Scientist: The binder covers a mostly helical face of an aphid (Aphidini) protein, dual specificity protein phosphatase 22-B-like isoform X2, along with nearby loops and a short strand.

The target sequence is MDKVIPGLFIGSFRDSKDFAQLESNQITHIISILDAPKKIYQDKKYLCIEAIDSPEQNLIQYFQTCNDFIHKARLKNQNVLIHCLAGMSRSVTIAAAYIMSATTIKLKHVLRLLKACRSISSPNEGFNKQLQYYECNYLLEVGVHHRKKEQD

The starting binder is NKTDKDEENLILIQYLKEAVKKGMEEGLSKDEIEQFKMAVKSLADLIGKDLAEKILKGNMSEETYKELQKKLDEIQEEIESQ

Here is the predicted structure of the unmutated complex.
Amino acid sequence: MDKVIPGLFIGSFRDSKDFAQLESNQITHIISILDAPKKIYQDKKYLCIEAIDSPEQNLIQYFQTCNDFIHKARLKNQNVLIHCLAGMSRSVTIAAAYIMSATTIKLKHVLRLLKACRSISSPNEGFNKQLQYYECNYLLEVGVHHRKKEQD
Amino acid sequence: NKTDKDEENLILIQYLKEAVKKGMEEGLSKDEIEQFKMAVKSLADLIGKDLAEKILKGNMSEETYKELQKKLDEIQEEIESQ
């Protein structure tokens, strides 16, 4: 698994089952994005998302829920793993949405950061379109939501 | 306890560290320089006014990158030790 920012990791399904990596990276929270996701380790907090790696798959509906799960953990110095099957598309898309929501870094540069940290990072074309839509319609034009988080 | 601003600053620090690495190895494109300067401006109070102004005026020398990298490590350690 690869660390992309402090408290946030991206990995494969193999990484999510690897107890040694989970412990060495102090993973306490797992977002599992699979066809049939299930909780593996009972002592860890899971967010299970049923989704496939297809351009037609709607991931944007999960961005806010995932953002809240990640951000709450990071505020408490707890570490989050986001994984899918290969750690290439679904998990990278969810991480990109969070980083854009938590900062003013533009999508293009968020994806460059994720690619630098995990070289196989490659959201499918549908997920790239959903990230662009999220940037233009939820972050730039609906800044009221973003500003409310910053006031406290 | 960390604040929302501390979490944002840690992400900006990680972004700048990766951008410094790329800048020293192969240089930054015009759009990458623009995003780099925006992140530096957001961290100006933490990295110091003189360093921030130097970067915002376009100084992207190896010496400036190394100075920034050292400062980013210091700030990250301070935030994470709270």

Colleague: That face mixes hydrophobic and basic side chains, and the binder meets it mainly with its first two helices. All structures and binding changes here are a model's predictions, not measurements. Each trial is compared with the reference, the best design so far. Mutations are always in the binder, and the residues they touch are the target's.

Scientist: The first trial is Glu8Asp + Glu80Lys. Glu8, in helix 1, rests against Thr103, while Glu80, in helix 4, grazes Pro6.

Colleague: The pair ranks far lower. Asp8 lies against Ala102 instead, Lys80 still grazes Pro6, and the binder's Glu7 loses His71. A shorter side chain may seat helix 1 differently, but the two effects can't be separated.

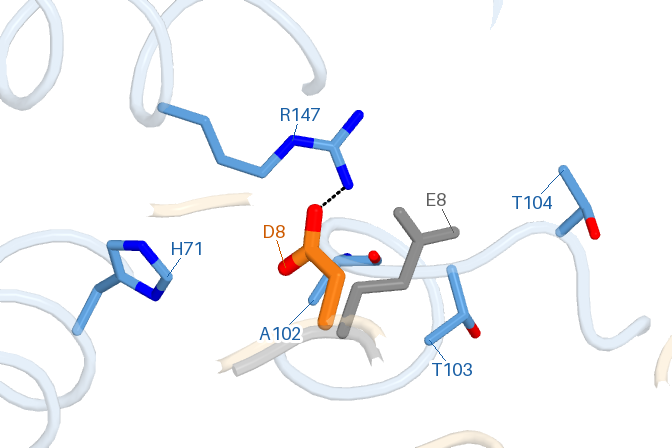
Glu8Asp near the target's Ala102 and Thr103, with the old side chain gray, the new one orange and target residues blue. Here and below, any dashes link polar atoms that lie close in one sampled model; the text counts only contacts that most of the models share.

Scientist: What about Gln14Glu? Gln14, in helix 1, lies against Ile5 on the target's strand.

Colleague: It is predicted to bind more weakly. Glu14 touches Ile5 and Pro6, and the binder's Asp31 loses its salt bridge to Arg112. A charge is probably costly beside those nonpolar residues.

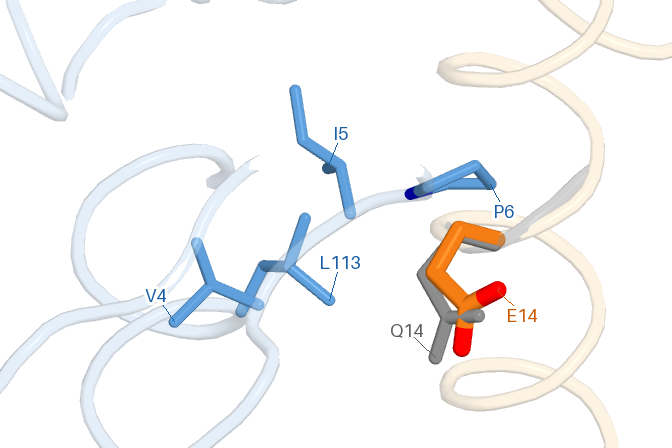
Gln14Glu with the target's Val4, Ile5, Pro6 and Leu113.

Scientist: Next is Thr3Lys + Asp31Pro. Thr3, in the opening loop, skims Leu75. Asp31, in helix 2, forms salt bridges with Lys108 and Arg112 and touches His109.

Colleague: This underperforms badly in silico, and the model cannot place the binder reliably. Proline removes the charge that suits those basic residues and may distort the helix, though Lys3 could contribute.

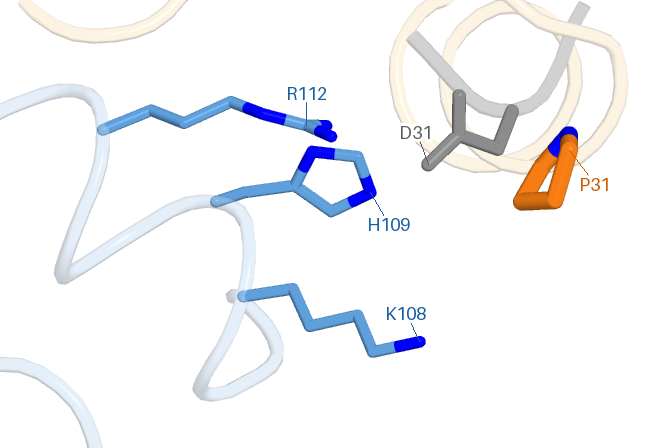
Asp31Pro with the target's Lys108, His109 and Arg112.

Scientist: And Ile11Phe + Leu12Met, in helix 1? Ile11 nestles among Ile5, Arg74 and Thr103, and Leu12 meets Ile105.

Colleague: They come out far behind in the prediction, with no dependable arrangement of the complex. Both remain hydrophobic, so I suspect shape: a ring may not fit where isoleucine does.

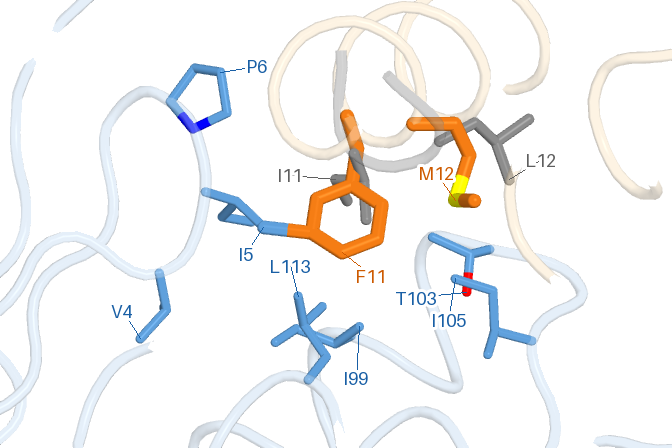
Ile11Phe + Leu12Met near the target's Ile5, Thr103 and Ile105.

Scientist: How does Lys2Val fare? Lys2, in the opening loop, lies along Asn77 and hydrogen-bonds to it and to the Arg74 backbone.

Colleague: It ranks lower. Val2 only brushes Leu75, and the binder's Asp31 loses its bridge to Arg112. Valine's side chain can't donate hydrogen bonds, which likely loosens this end.

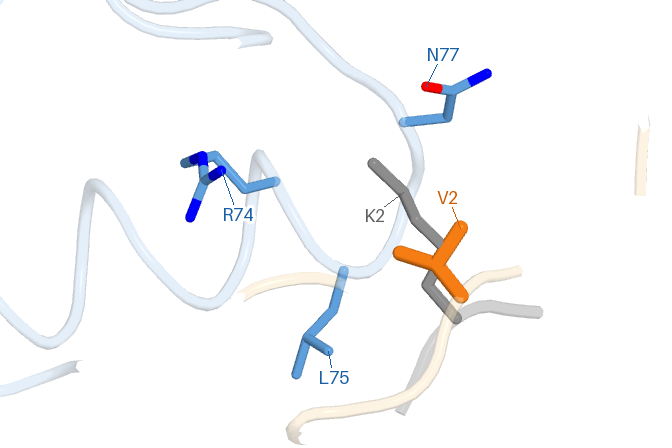
Lys2Val with the target's Arg74, Leu75 and Asn77.

Scientist: Then Gln35His. Gln35, in helix 2, sits against Ile105 and His109 and hydrogen-bonds to the Lys106 backbone.

Colleague: That is computed to be strongly unfavorable, and the binder's position becomes uncertain. Histidine is polar too, but its rigid ring probably can't reach that backbone the way glutamine's flexible amide does.

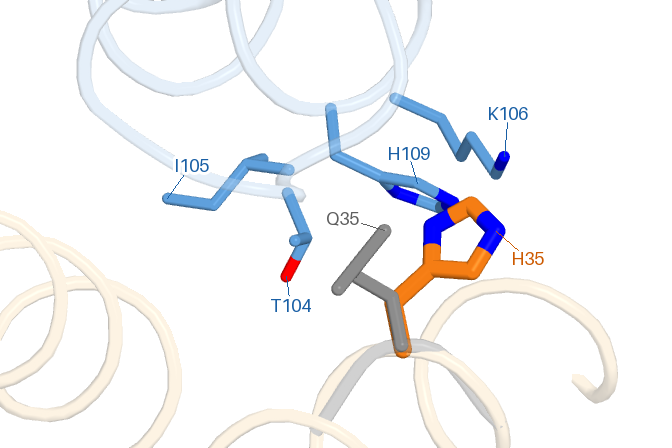
Gln35His, laid onto the earlier design's pose, with the target's Ile105, Lys106 and His109.

Scientist: Now Glu8Asp + Glu80Gly, at the positions that touch Thr103 and graze Pro6.

Colleague: It ranks far lower, without a trustworthy placement. Asp8 is common to this trial and the first, which casts suspicion on it, although glycine could also weaken helix 4.

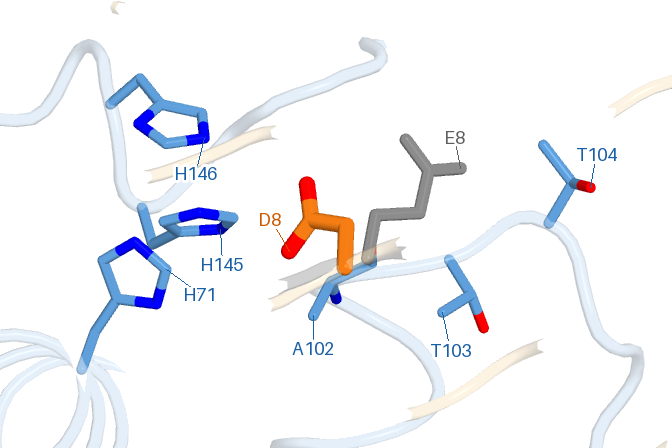
Glu8Asp near the target's Ala102, Thr103 and Thr104.

Scientist: What of Ile11Val + Tyr15Phe? Ile11 contacts Ile5, Arg74 and Thr103, and Tyr15, also in helix 1, leans on Ile105.

Colleague: The prediction is weaker binding. Val11 keeps Ile5 and Thr103 but loses Arg74. Phe15 touches Ile105 and His109, and the binder's Lys2 picks up Leu75. Valine may underfill its space, or the missing tyrosine hydroxyl may matter.

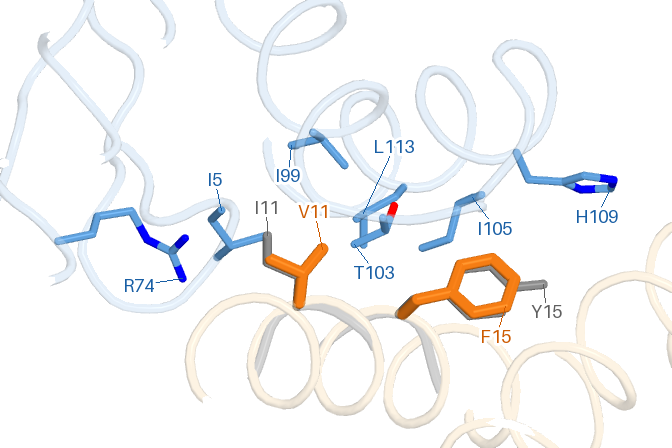
Ile11Val + Tyr15Phe near the target's Ile5, Arg74, Thr103, Ile105 and His109.

Scientist: Take Glu8Ala + Ile11Leu. Both original residues touch Thr103, and Ile11 also reaches Ile5 and Arg74.

Colleague: The variant falls far behind in the prediction, and no clear binding position emerges. Alanine has little reach and leucine branches differently from isoleucine, so either could spoil the fit around Thr103.

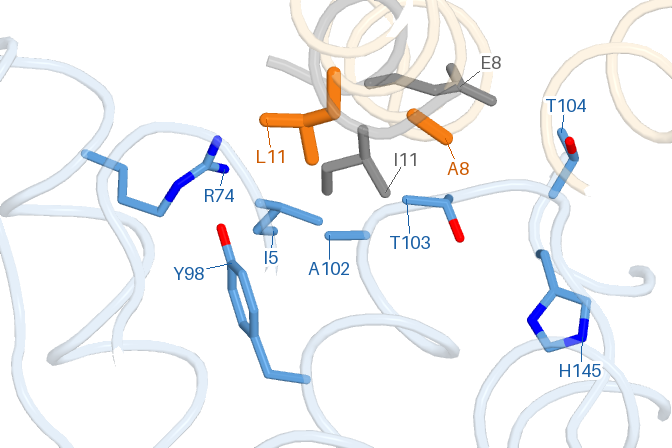
Glu8Ala + Ile11Leu near the target's Ile5, Arg74 and Thr103.

Scientist: And Leu12Ala + Tyr15Trp? Both original side chains press against Ile105.

Colleague: Binding is predicted to be much weaker, with the docking unresolved. Alanine presumably leaves a gap over Ile105 that a bulkier ring one turn away can't fill, and tryptophan may itself crowd the site.

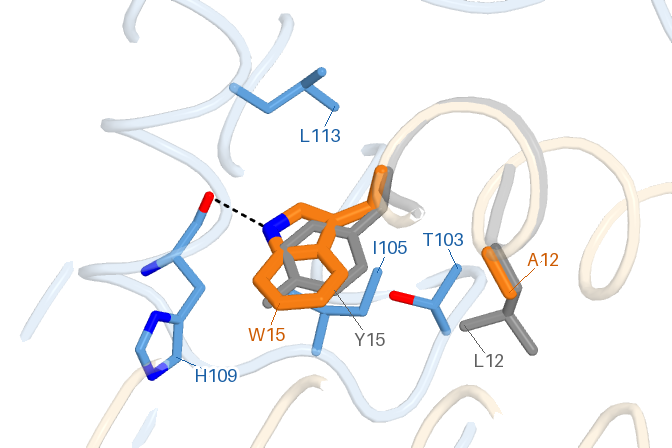
Leu12Ala + Tyr15Trp with the target's Thr103, Ile105, His109 and Leu113.

Scientist: Next, Glu7Asp + Glu32Phe. Glu7, in helix 1, lies across His71, Arg74 and Leu75, with a salt bridge to Arg74. Glu32, in helix 2, rests on Arg112 and forms a salt bridge with it.

Colleague: This underperforms in silico. Asp7 keeps its bridge and Leu75 but no longer packs against His71 or Arg74, while Phe32 touches Arg112 without pairing charges. The binder's Leu10 loses Pro6, its Asn1 meets Lys76, and its Lys2 gains a backbone bond to Leu75 but nears the positive Arg74. Lost packing or the lost bridge could be responsible.

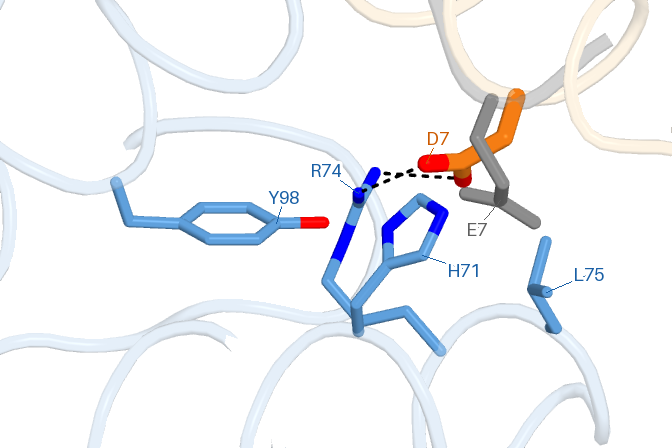
Glu7Asp with the target's His71, Arg74, Leu75 and Tyr98.

Scientist: What about Met38Lys + Ala39Ser? Neither helix 2 residue makes steady contact with the target.

Colleague: The pair ranks higher and becomes the reference. Lys38 lightly touches Thr104 and Lys106, and Ser39 brushes Ile105. Polar side chains may suit the edge of this loop, but such faint contacts don't really explain the gain.

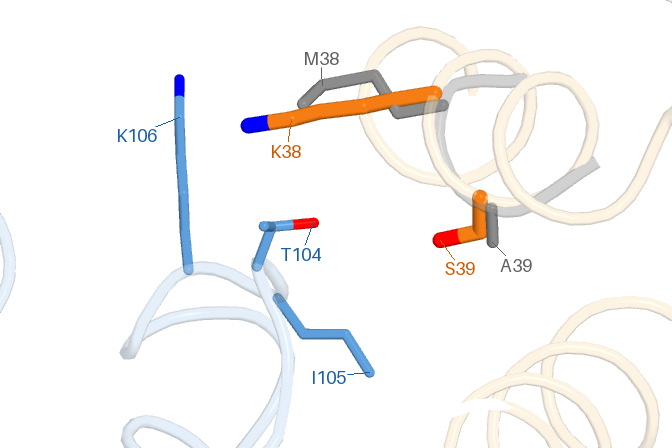
Met38Lys + Ala39Ser with the target's Thr104, Ile105 and Lys106.

Scientist: On that background comes Glu8Asp + Tyr15Phe, changing the residues against Thr103 and Ile105.

Colleague: It is computed to be highly unfavorable, and the model settles on no convincing complex. Every variant with Asp8 so far ranks much lower, but neither mutation appears alone.

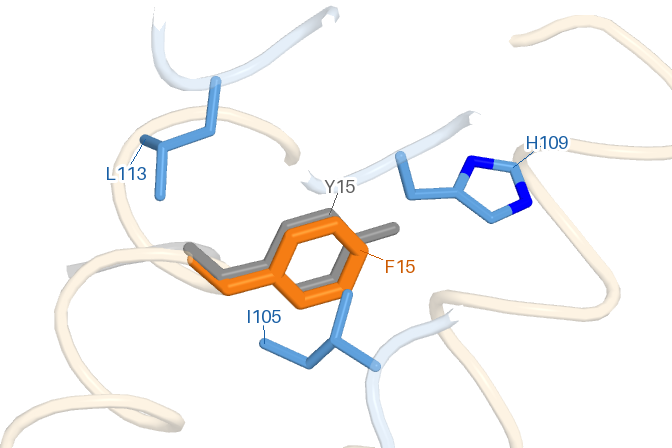
Tyr15Phe, laid onto the earlier design's pose, with the target's Ile105, His109 and Leu113.

Scientist: And Gln14Glu on this reference, where Gln14 still lies against Ile5?

Colleague: It comes out behind in the prediction again. Glu14 touches Ile5 and Pro6, this time with no contacts lost elsewhere. That strengthens the inference that the charge itself is the problem.

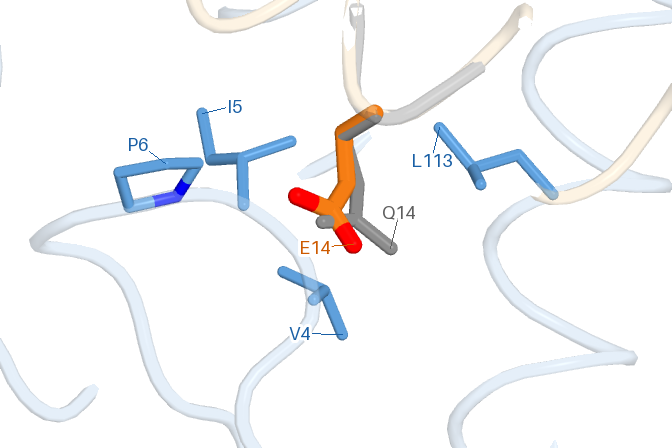
Gln14Glu beside the target's Ile5 and Pro6.

Scientist: Now Glu8Arg alone, replacing the glutamate that rests against Thr103.

Colleague: It is predicted to bind more tightly, so Arg8 carries forward. It still lies against Thr103, and no new contact explains the gain. Position 8 evidently needs no negative charge. A long side chain may be what suits it, which would fit the aspartate and alanine variants.

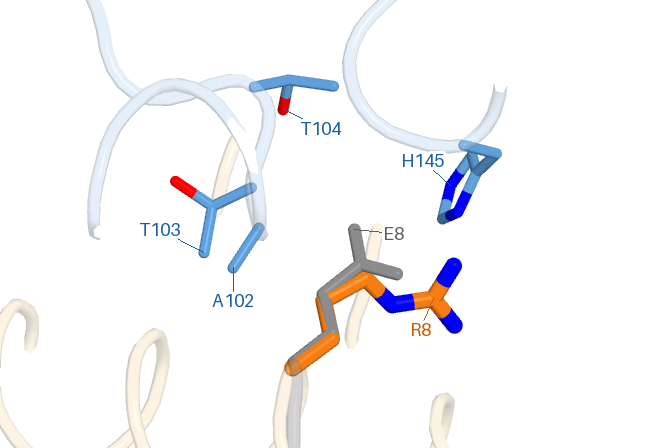
Glu8Arg with the target's Ala102, Thr103, Thr104 and His145.

Scientist: How about Asp4Phe + Gln35Leu? Asp4, in helix 1, hydrogen-bonds to His71. Gln35 bonds to the Lys106 backbone while touching Ile105 and His109.

Colleague: That ranks far lower, and where the binder sits is left in doubt. Neither new side chain can make those hydrogen bonds. This agrees with a need for glutamine at 35, though Phe4 may share the cost.

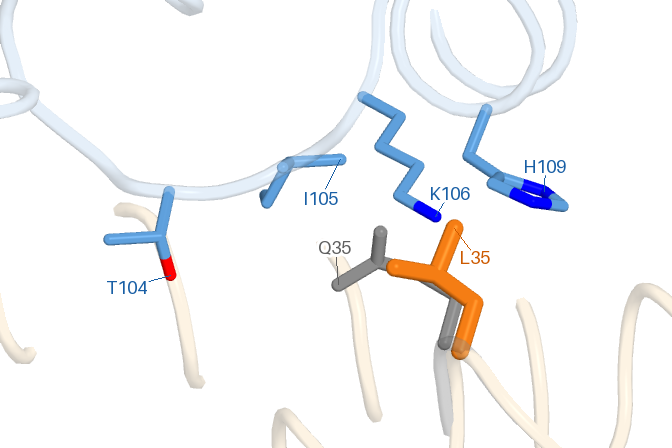
Gln35Leu, laid onto the earlier design's pose, with the target's Ile105, Lys106 and His109.

Scientist: Then Asn1Gln + Lys22Phe. Asn1, at the binder's tip, skims Leu75, and Lys22, in helix 1, sits near Arg112, another positive charge.

Colleague: It ranks about the same, so the reference stays. Gln1 still skims Leu75, while Phe22 settles against Arg112 and Ala116. Replacing a likely repulsion with packing looks helpful, yet brings no clear predicted gain here.

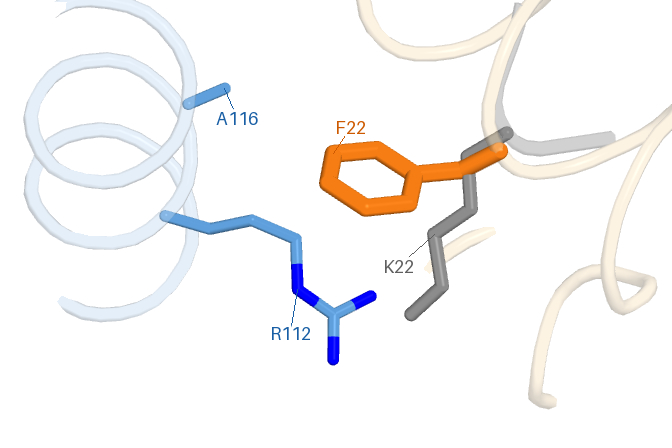
Lys22Phe with the target's Arg112 and Ala116.

Scientist: And Glu7Leu + Ser42Glu? Glu7 has its salt bridge to Arg74 and lies across His71, Arg74 and Leu75. Ser42, in helix 2, has no lasting target contact.

Colleague: This outperforms the reference in silico and replaces it. Leu7 gives up the bridge but keeps the packing, and Glu42 rests on Thr104 and hydrogen-bonds to it. The binder's Asp31 regains contact with His109 and its bridge to Arg112, while its Lys2 loses the bond to the Arg74 backbone. Packing may matter more than charge at 7, which would fit Asp7, but the gain could come from Glu42.

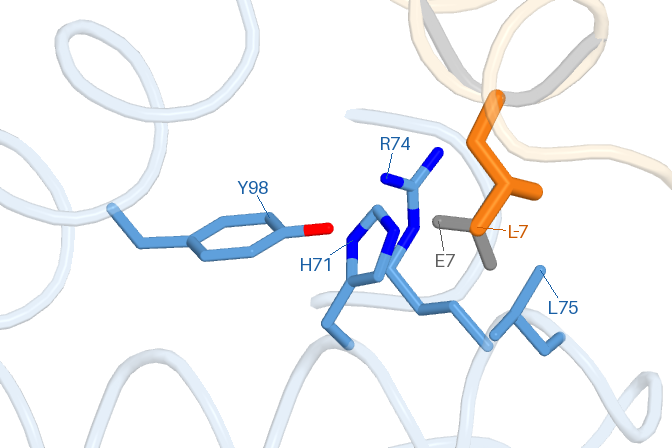
Glu7Leu with the target's His71, Arg74, Leu75 and Tyr98.

Scientist: Which design is best overall?

Colleague: The one carrying Glu7Leu + Glu8Arg + Met38Lys + Ala39Ser + Ser42Glu. It ranks far higher than the start, and its interface is predicted with confidence. Here Lys38 hydrogen-bonds to the Thr104 backbone, although it sits near the like-charged Lys106.

Its sequence is NKTDKDLRNLILIQYLKEAVKKGMEEGLSKDEIEQFKKSVKELADLIGKDLAEKILKGNMSEETYKELQKKLDEIQEEIESQ

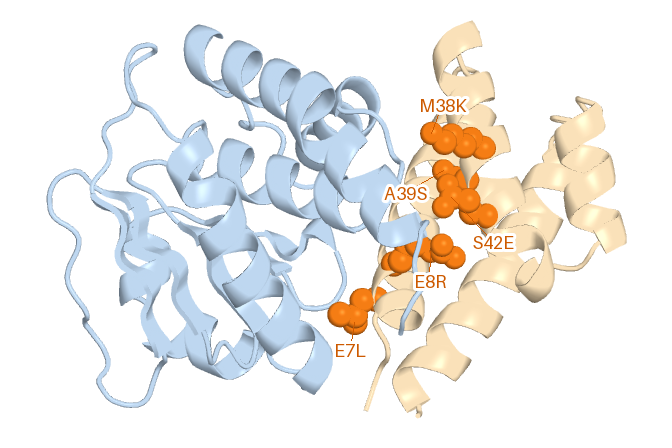
The final complex, with the target pale blue, the binder pale orange and side chains that differ from the start as orange spheres.

Scientist: So what does this target want from a binder?

Colleague: On helix 1, the predictions favor a closely fitted, largely hydrophobic face: Leu7 across His71, Arg74 and Leu75, Ile11 among Ile5, Arg74 and Thr103, and Leu12 and Tyr15 against Ile105. They also favor long Arg8 beside Thr103 and neutral Gln14 beside Ile5.

Around that face, they favor polar partners. Lys2 bonds to Asn77 and Asp4 to His71. On helix 2, acidic Asp31 and Glu32 meet the target's basic patch at Lys108 and Arg112, Gln35 reaches the Lys106 backbone, and Lys38 and Glu42 engage Thr104.

The clearest things to avoid, from single mutations, are valine at 2, glutamate at 14 and histidine at 35. The predictions also discourage shortening 7 or 8, reshaping 11, 12 or 15, and removing the acids at 4, 31 or 32, though that evidence comes only from paired mutations.